The target is a metal-sensitive transcriptional repressor from Thermosporothrix.

Target sequence: MKEQERYEYLRRQIRKECKRIRQLLRDGVTPEHARTIRRCNQRIAQCVLQLDQCIGRDRTDDILARIYIRLGLVNVNVRSLTPSVIAEIHE

Starting antibody Fv, numbered sequentially along each chain: VH: QVQLVQSGAEVKKPGASVKVSCRASGYTFTDYGISWVRQAPGQGLEWMGWIIPYDDDTDYSQKLQGRVTMTTDTSTNTVYMELRTLQSDDTAVYYCARLDGFGEDSPAPGTMDVWGQGTTVTVSS VL: DVVMTQSPLSLPVTLGQPASISCRSSQSLLNLLGITLLNWFQQGPGQSPRRLIYKVSNRASGVPDRFSGSGSGTDFTLKISRVEAEDVGVYYCMQNYLQLFTFGGGTKVEIK

Predicted structure:
């Protein structure tokens, strides 16, 4: 897979999972929704590891911050938190 | 001064598509987002989606997902909104509006601080 | 989904008198930063909307101080301390919870 195509795929997957988390928050959080959010965060974490290998950690952090801010899912320090601020809030 | 100027009125038949343009001036085009809002005759405002010209990032209302596409042309500082498979209830005035707060230096979500003049789209047999 | 409900739908008012418009959301609008992004817009007859209030209570540039916003949680209010002829039009609240927007149904302010 060309590096540019892998980068775009991983970015799209991260954004897709973030949008799903956002929708679950807007629908109201239930125990079922919380489990789904945790699975979304696990998939994001997997994509992040691959993106680190593709473009390096500094550029990955910039992309994550932009995605989170634009969707209203603010995460001040993506690497030092569990993959989702939402999961921490509900625990 | 910040200005958004939209393309002229359109008359379309059901099933057609419409593409409305919104040309920005008076600010750095790639520093702000653009939102689209429509208003059916005698009715309230309905949000359609937003686009960030910096990297063409988009988000659409759930109601219109799959029928709407927003694009940019940074060489002309213009945003386009295309609505496909038109029906009579798509008859409305379509507005573009600038989003402040989506800039790289603002963590707050944006609001629509400057509005275009509106574009009337009429869908009739 | 987030539903915004405005009342009243129509508000006839005497010039120089106060006006108050209510907006209620179906859920809290408090975001992850502790910020409530509730906005108010004004649309005069035949005109494009314009922003009046952002973040519940902050007046946009050029908006007279007779306009004020307040509220928290799910209940929000726009007040005009002394209605002037130029204030005729429809007022909309708008939520911005997690960067997806919903307008209220509008309140028509008219001079009686």
């Amino acid at each position: 897979m060309k590096e540019q195509e892998r980068y775009e795929y991983l970015r799209r997957q991260i954004r897709k999972e973030c949008k799903r988390i956002r929708q679950l928050l807007r629908d109201g959080v239930t125990p079922e929704h919380a489990r789904t959010i945790r699975r979304c965060n696990q998939r994001i974490a997997q994509c992040v590891l691959q993106l680190d290998q593709c473009i390096g950690r500094d550029r990955t952090d910039d992309i994550l911050a932009r995605i989170y801010i634009r969707l209203g899912l603010v995460n001040v320090n993506v690497r030092s938190l569990t993959p989702s601020v939402i999961a921490e809030i509900h625990e | 001064q910040v200005q958004l100027v939209q393309s002229g009125a359109e008359v379309k038949k059901p099933g057609a598509s419409v593409k409305v343009s919104c040309r920005a001036s008076g600010y750095t085009f790639t520093d702000y987002g653009i939102s689209w809002v429509r208003q059916a005759p005698g009715q309230g405002l309905e949000w359609m989606g937003w686009i960030i010209p910096y990297d063409d990032d988009t988000d659409y209302s759930q109601k219109l997902q799959g029928r709407v596409t927003m694009t940019t042309d940074t060489s002309t500082n213009t945003v386009y909104m295309e609505l496909r498979t038109l029906q009579s209830d798509d008859t409305a005035v379509y507005y573009c509006a600038r989003l402040d707060g989506f800039g790289e230096d603002s963590p707050a979500p944006g609001t629509m601080d400057v509005w275009g003049q509106g574009t009337t789209v009429t869908v009739s047999s | 989904d987030v539903v915004m409900t405005q009342s009243p739908l129509s508000l006839p008012v005497t010039l120089g008198q106060p006006a108050s418009i209510s907006c209620r959301s179906s859920q809290s609008l408090l975001n992850l930063l502790g910020i409530t992004l509730l906005n108010w817009f004004q649309q005069g007859p035949g005109q494009s909307p314009r922003r009046l209030i952002y973040k519940v209570s902050n007046r946009a540039s050029g908006v007279p101080d007779r306009f004020s916003g307040s509220g928290s949680g799910t209940d929000f209010t726009l007040k005009i301390s002394r209605v002037e002829a130029e204030d005729v039009g429809v007022y909309y609240c708008m939520q911005n919870y997690l960067q997806l927007f919903t307008f209220g149904g509008g309140t028509k302010v008219e001079i009686k």

All structures and changes in binding described here are computational predictions, and none has been confirmed by measurement.

Problem: Heavy D59 in CDR-H2 forms salt bridges with target K19 and R22, while heavy S106 in CDR-H3 grazes target I69. What do heavy D59N and S106W do together?

Solution: Predicted affinity decreases sharply, so the starting design remains the current lead. No reliable pose emerges. Losing the charge that pairs with two basic residues is a plausible cause, though the bulky tryptophan may contribute.

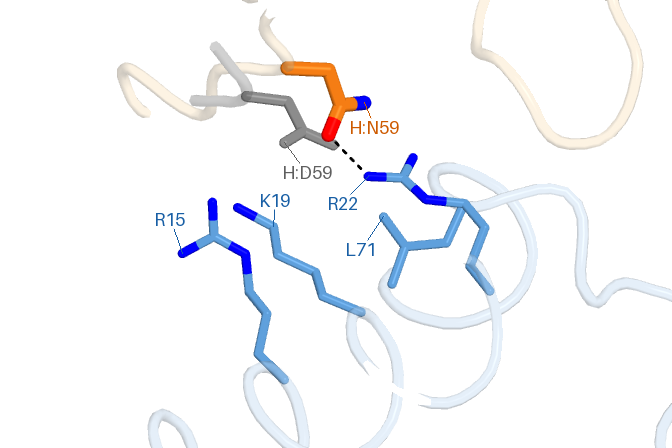
Heavy D59N, with the old side chain gray, the new one orange, and target R15, K19, R22 and L71 blue. In every panel, a dashed line is a polar contact in that particular model; the text counts only contacts that most of the models share.

Problem: Light L33 in CDR-L1 rests against target V74. Light L100 in CDR-L3 lies against target R22 and R26, with a backbone hydrogen bond to the latter. How does a design with light L33F and L100N fare?

Solution: It greatly underperforms in silico and cannot be placed with confidence. Asparagine may be too small and polar to cover the arginines' hydrocarbon stems, but its effect cannot be separated from the phenylalanine's.

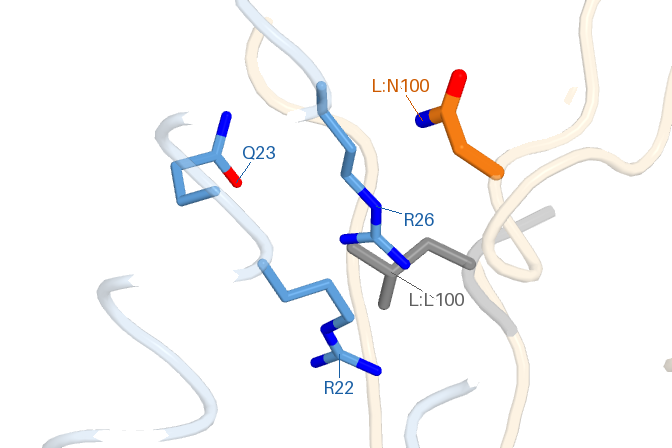
Light L100N beside target R22, Q23 and R26.

Problem: What if that same leucine against target R22 and R26 changes alone, as light L100P?

Solution: Predicted affinity decreases steeply, and the pose is uncertain. Proline has no amide hydrogen to donate and restricts the backbone, so it probably disrupts the bond to target R26 or the loop's shape.

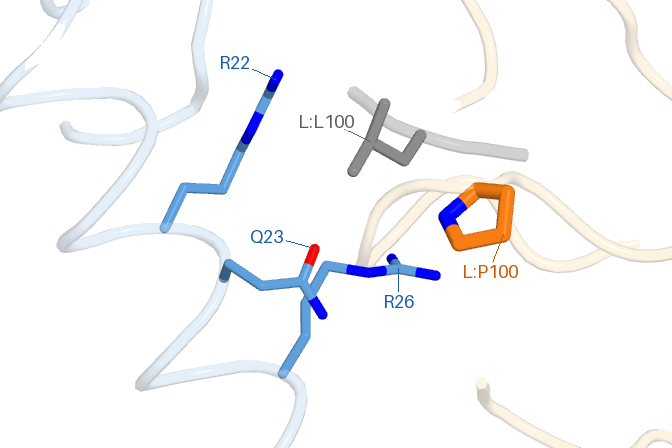
Light L100P overlaid on the earlier pose, with target R22, Q23 and R26.

Problem: Light Q95 in CDR-L3 only brushes target R26. What does light Q95D do?

Solution: Predicted affinity increases, and this design becomes the current lead. The aspartate forms a salt bridge with target R26, and that charge pairing likely explains the gain. Elsewhere, heavy W50 meets target R70 and heavy Q62 hydrogen-bonds to target Q23, while light L98 leaves target G72.

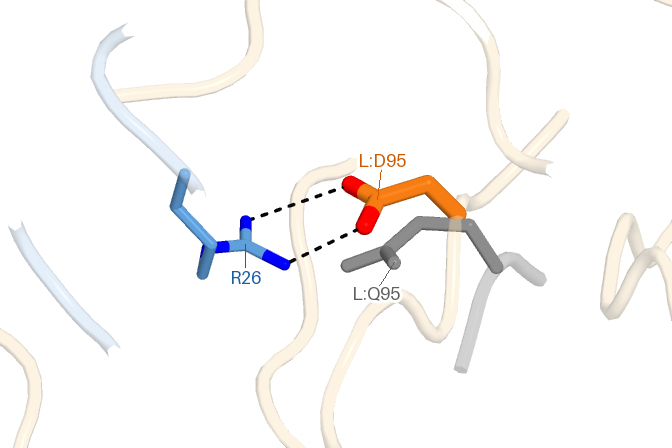
Light Q95D beside target R26.

Problem: Heavy D57 in CDR-H2 forms salt bridges with target R15 and R70. Light Y97 in CDR-L3 holds target R26 through packing and a backbone hydrogen bond. What follows from heavy D57E with light Y97I?

Solution: Predicted affinity is essentially unchanged, and neither mutation is kept. Glutamate retains both bridges and adds one to target R11, while isoleucine preserves the tyrosine's contacts. The main chemistry survives, and losses elsewhere, including light L32 against target L73, may offset the extra bridge.

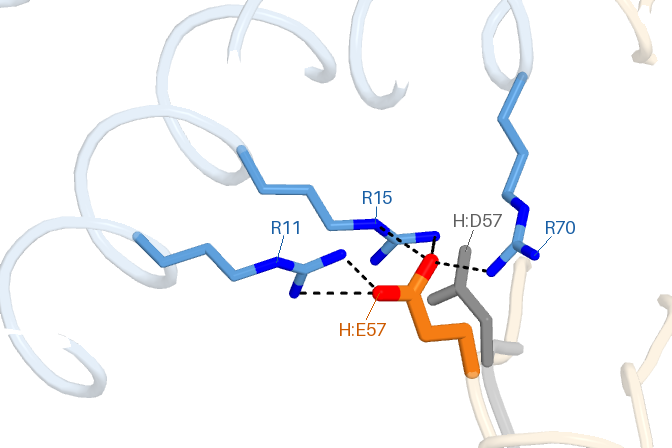
Heavy D57E among target R11, R15 and R70.

Problem: Light L98 in CDR-L3 nestles against target R22 and L25. What is the effect of light L98A?

Solution: The design underperforms the current lead by a wide margin in silico. Alanine still touches target R22 but no longer reaches L25, and hydrogen bonds to target Q23 disappear elsewhere. Although light Y97 now meets target L25, the leucine's hydrophobic bulk appears hard to replace.

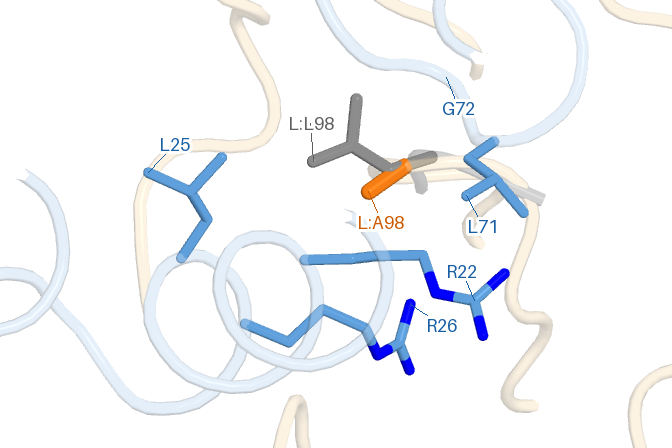
Light L98A with target R22, L25, R26, L71 and G72.

Problem: Heavy D55 in CDR-H2 makes a salt bridge with target R70. How does heavy D55V compare?

Solution: Predicted affinity decreases, so the aspartate stays. Valine lies against target R70, and heavy W50 loses its contact there. Nonpolar contact seems a poor substitute for the charge pair, even though heavy D57 gains a bridge to target R11.

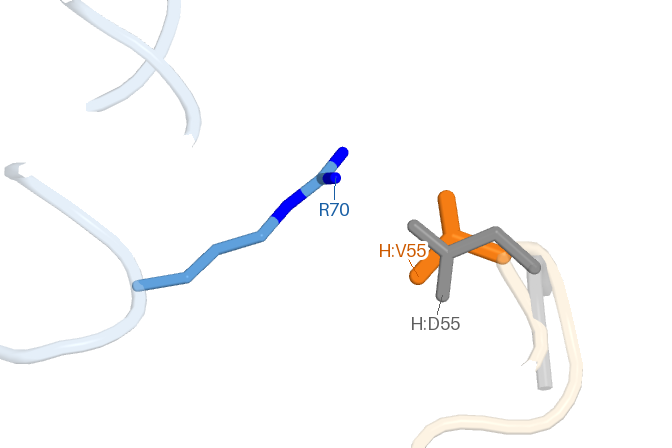
Heavy D55V near target R70, with the old binder overlaid on the new pose.

Problem: Light L33 contacts target V74, and light Y97 lies along target R26. What happens with light L33I and Y97M?

Solution: This design underperforms in silico and is set aside. Isoleucine only skims target V74 and N75, while methionine keeps the backbone bond to target R26 without the packing. A looser fit at either site could be responsible.

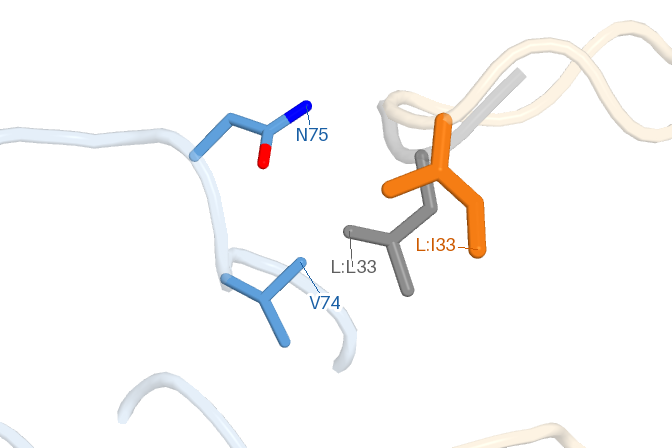
Light L33I beside target V74 and N75.

Problem: Light Q99 in CDR-L3 hydrogen-bonds to the backbone of target I69 and touches target L71. What comes of light Q99D?

Solution: Predicted affinity decreases, leaving the current lead in place. Aspartate still touches target L71 but bonds to the backbone of G72 instead of I69. This site may prefer a neutral amide, which can donate a hydrogen bond to a backbone carbonyl as a carboxylate cannot.

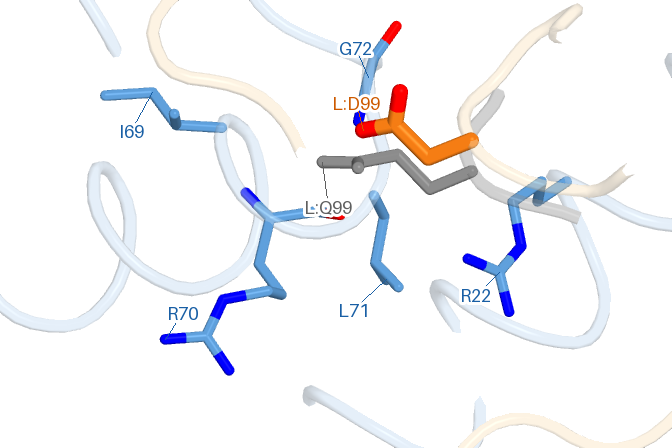
Light Q99D with target R22, I69, R70, L71 and G72.

Problem: Heavy D57 pairs with target R15 and R70, and light Y97 rests on target R26. How do heavy D57A and light Y97R perform together?

Solution: They underperform severely in silico, with no dependable pose. One mutation removes an acid and the other puts a positive charge beside an arginine, so either may spoil the match to this basic surface.

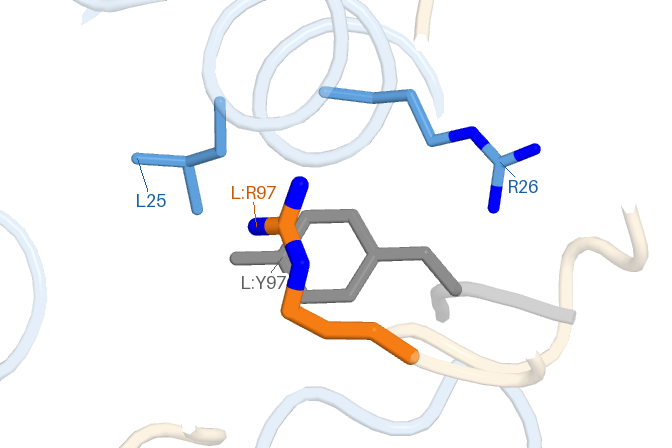
Light Y97R near target L25 and R26.

Problem: Heavy D57 bridges to target R15 and R70, and heavy D59 to target K19 and R22. What results from heavy D57H with D59L?

Solution: There is a large decrease in predicted affinity, and the complex cannot be modelled confidently. Neither replacement is negatively charged, which probably leaves much of this basic patch without partners.

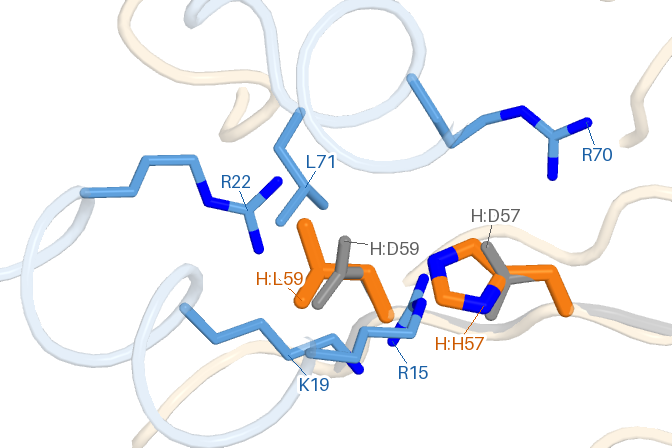
Heavy D57H and D59L overlaid on the earlier pose, with target R15, K19, R22, R70 and L71.

Problem: Heavy D55 pairs with target R70, and heavy D59 with target K19 and R22. What about heavy D55F with D59N?

Solution: Predicted affinity decreases greatly. Phenylalanine leans on target R70, which loses heavy W50, and asparagine makes just a hydrogen bond to target R22. Both positions still touch the target, suggesting that contact without charge is insufficient here.

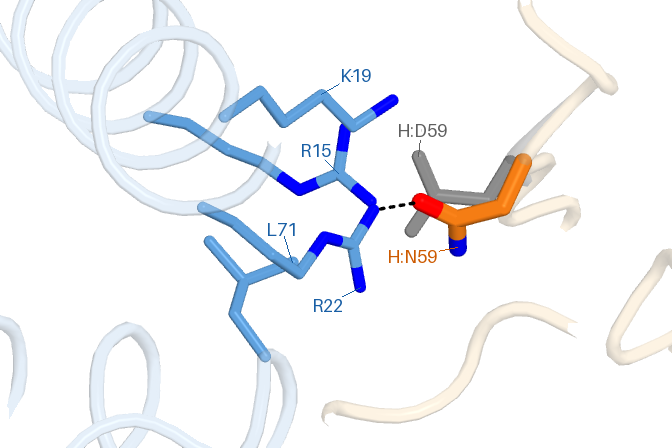
Heavy D59N with target R15, K19, R22 and L71.

Problem: Light L32 in CDR-L1 touches target L73, while light L100 lies against target R22 and R26. What do light L32N and L100Y bring?

Solution: The design outperforms in silico and becomes the current lead, adding both mutations to light Q95D. Asparagine hydrogen-bonds to the backbone of target V74, in a loop. Tyrosine retains the leucine's contacts and also reaches target Q23, while heavy T58 and light L98 gain backbone bonds to target R15 and R22, respectively. A polar partner for the loop and broader coverage of the helix may both help, but their shares are unknown.

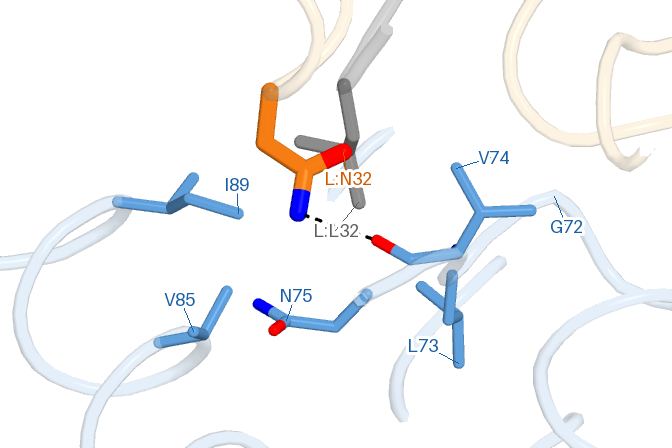
Light L32N near target G72, L73, V74 and N75.

Problem: Heavy I52 in CDR-H2 sits against target R70, and light Y100 spans target R22, Q23 and R26. How does heavy I52W with light Y100F fare?

Solution: It underperforms the current lead heavily in silico. Tryptophan still contacts target R70, and phenylalanine keeps target R22 and R26 but loses Q23. These modest differences do not readily explain so large a drop, though the added bulk or the missing hydroxyl could matter.

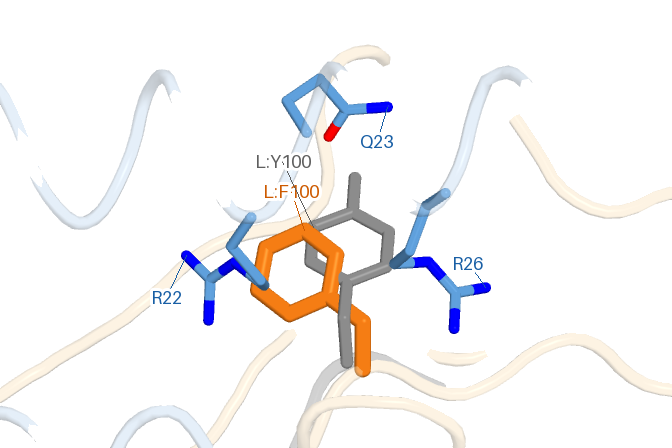
Light Y100F beside target R22, Q23 and R26.

Problem: Heavy D59 lies against target K19 and forms salt bridges with it and target R22. What does heavy D59V do alone?

Solution: Predicted affinity decreases drastically, and no trustworthy pose is found. This single mutation isolates the importance of the aspartate, most likely its charge, in agreement with the earlier designs carrying asparagine or leucine there.

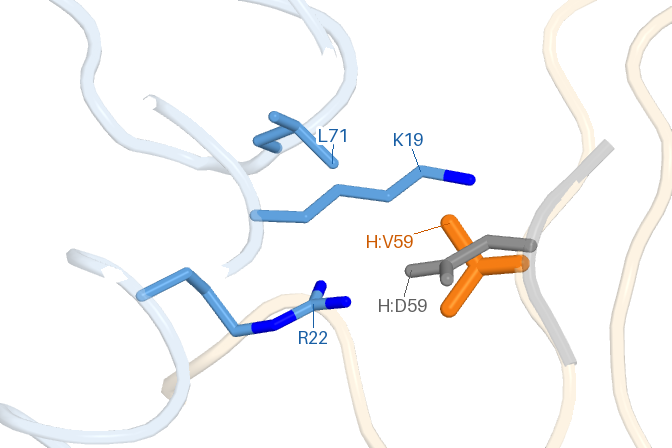
Heavy D59V overlaid on the earlier pose, with target K19, R22 and L71.

Problem: Heavy D55 bridges to target R70. Light L98 contacts target R22, L25 and L73, with a backbone bond to R22. What is the effect of heavy D55Q with light L98E?

Solution: The pair strongly underperforms in silico, leaving the pose unresolved. Glutamine removes a charge, and glutamate brings one into a partly hydrophobic site. Either could hurt, since both positions have already proved sensitive to single mutations.

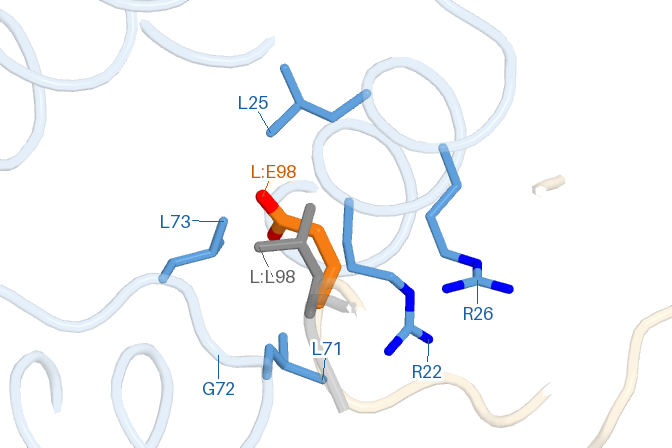
Light L98E overlaid on the earlier pose, with target R22, L25, R26 and L73.

Problem: Heavy G110 in CDR-H3 has no consistent contact with the target, and light Q99 now rests against target R70, L71 and G72. What happens with heavy G110Y and light Q99N?

Solution: Predicted affinity increases, and both mutations join the current lead. Tyrosine settles against target R70, while asparagine touches that arginine and hydrogen-bonds to the backbone of target I69 and R70. The gain may come from the new aromatic surface, the placement of the shorter amide, or both.

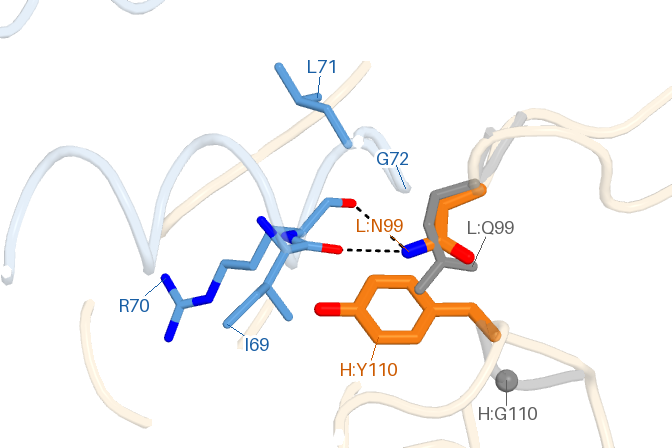
Light Q99N and heavy G110Y around target I69, R70, L71 and G72.

Problem: Light N32 makes hydrogen bonds with target V74 and N75, and light N99 with the backbone of target I69 and R70. What do light N32I and N99D do?

Solution: Predicted affinity decreases markedly, so neither is kept. No convincing pose emerges. Both mutations remove a side-chain hydrogen-bond donor facing the target's backbone, a likely cost that echoes light Q99D.

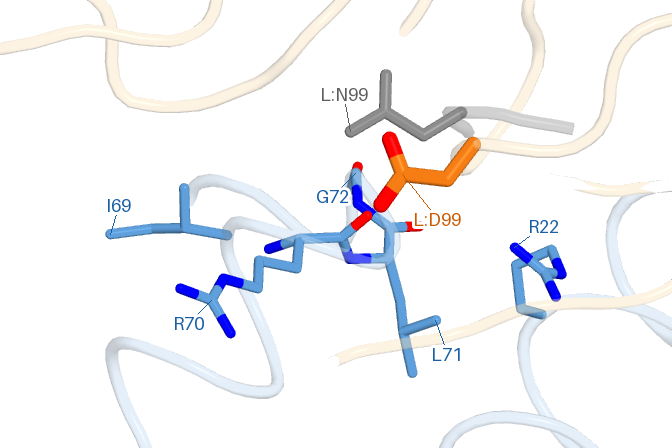
Light N99D overlaid on the earlier pose, with target R22, I69, R70, L71 and G72.

The best design overall carries heavy G110Y and light L32N, Q95D, Q99N and L100Y, and it far outperforms the starting antibody in silico.

Final sequence: VH: QVQLVQSGAEVKKPGASVKVSCRASGYTFTDYGISWVRQAPGQGLEWMGWIIPYDDDTDYSQKLQGRVTMTTDTSTNTVYMELRTLQSDDTAVYYCARLDGFGEDSPAPYTMDVWGQGTTVTVSS VL: DVVMTQSPLSLPVTLGQPASISCRSSQSLLNNLGITLLNWFQQGPGQSPRRLIYKVSNRASGVPDRFSGSGSGTDFTLKISRVEAEDVGVYYCMDNYLNYFTFGGGTKVEIK

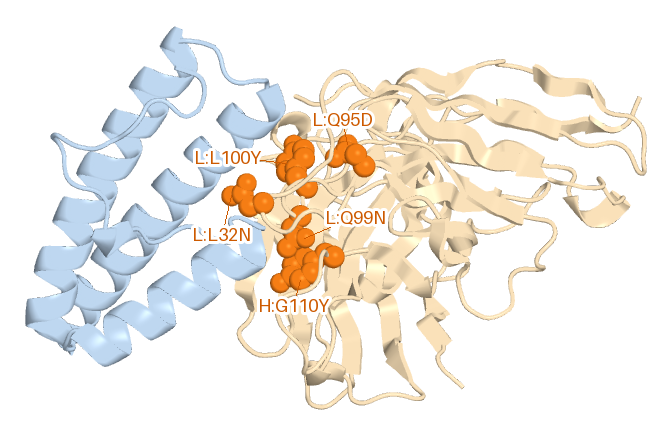
The final complex, with the target pale blue, the binder pale orange, and side chains that differ from the start as orange spheres.

The predictions favor a binder that meets this target's basic helices with acids: heavy D55 and D57 at target R70 and R15, heavy D59 at target K19 and R22, and light D95 at target R26. Glutamate appears tolerated at heavy position 57, but every design that removes one of these heavy-chain charges underperforms in silico.

Around the salt bridges, the predictions favor substantial hydrophobic or aromatic side chains. Light L98 covers target R22 and L25, light Y97 and Y100 lie against target R26, light L33 meets target V74, and heavy W50, I52 and Y110 gather at target R70. Along the target's backbone from I69 to N75, neutral amides at light N32 and N99 are favored, although each arrives together with a tyrosine and is never introduced alone.

The changes to avoid, on these predictions, are neutralizing the CDR-H2 acids, shrinking light L98, and placing proline at light position 100 or aspartate at light position 99. Even on so positive a surface, an added acid seems to help only where it has a basic side chain to pair with.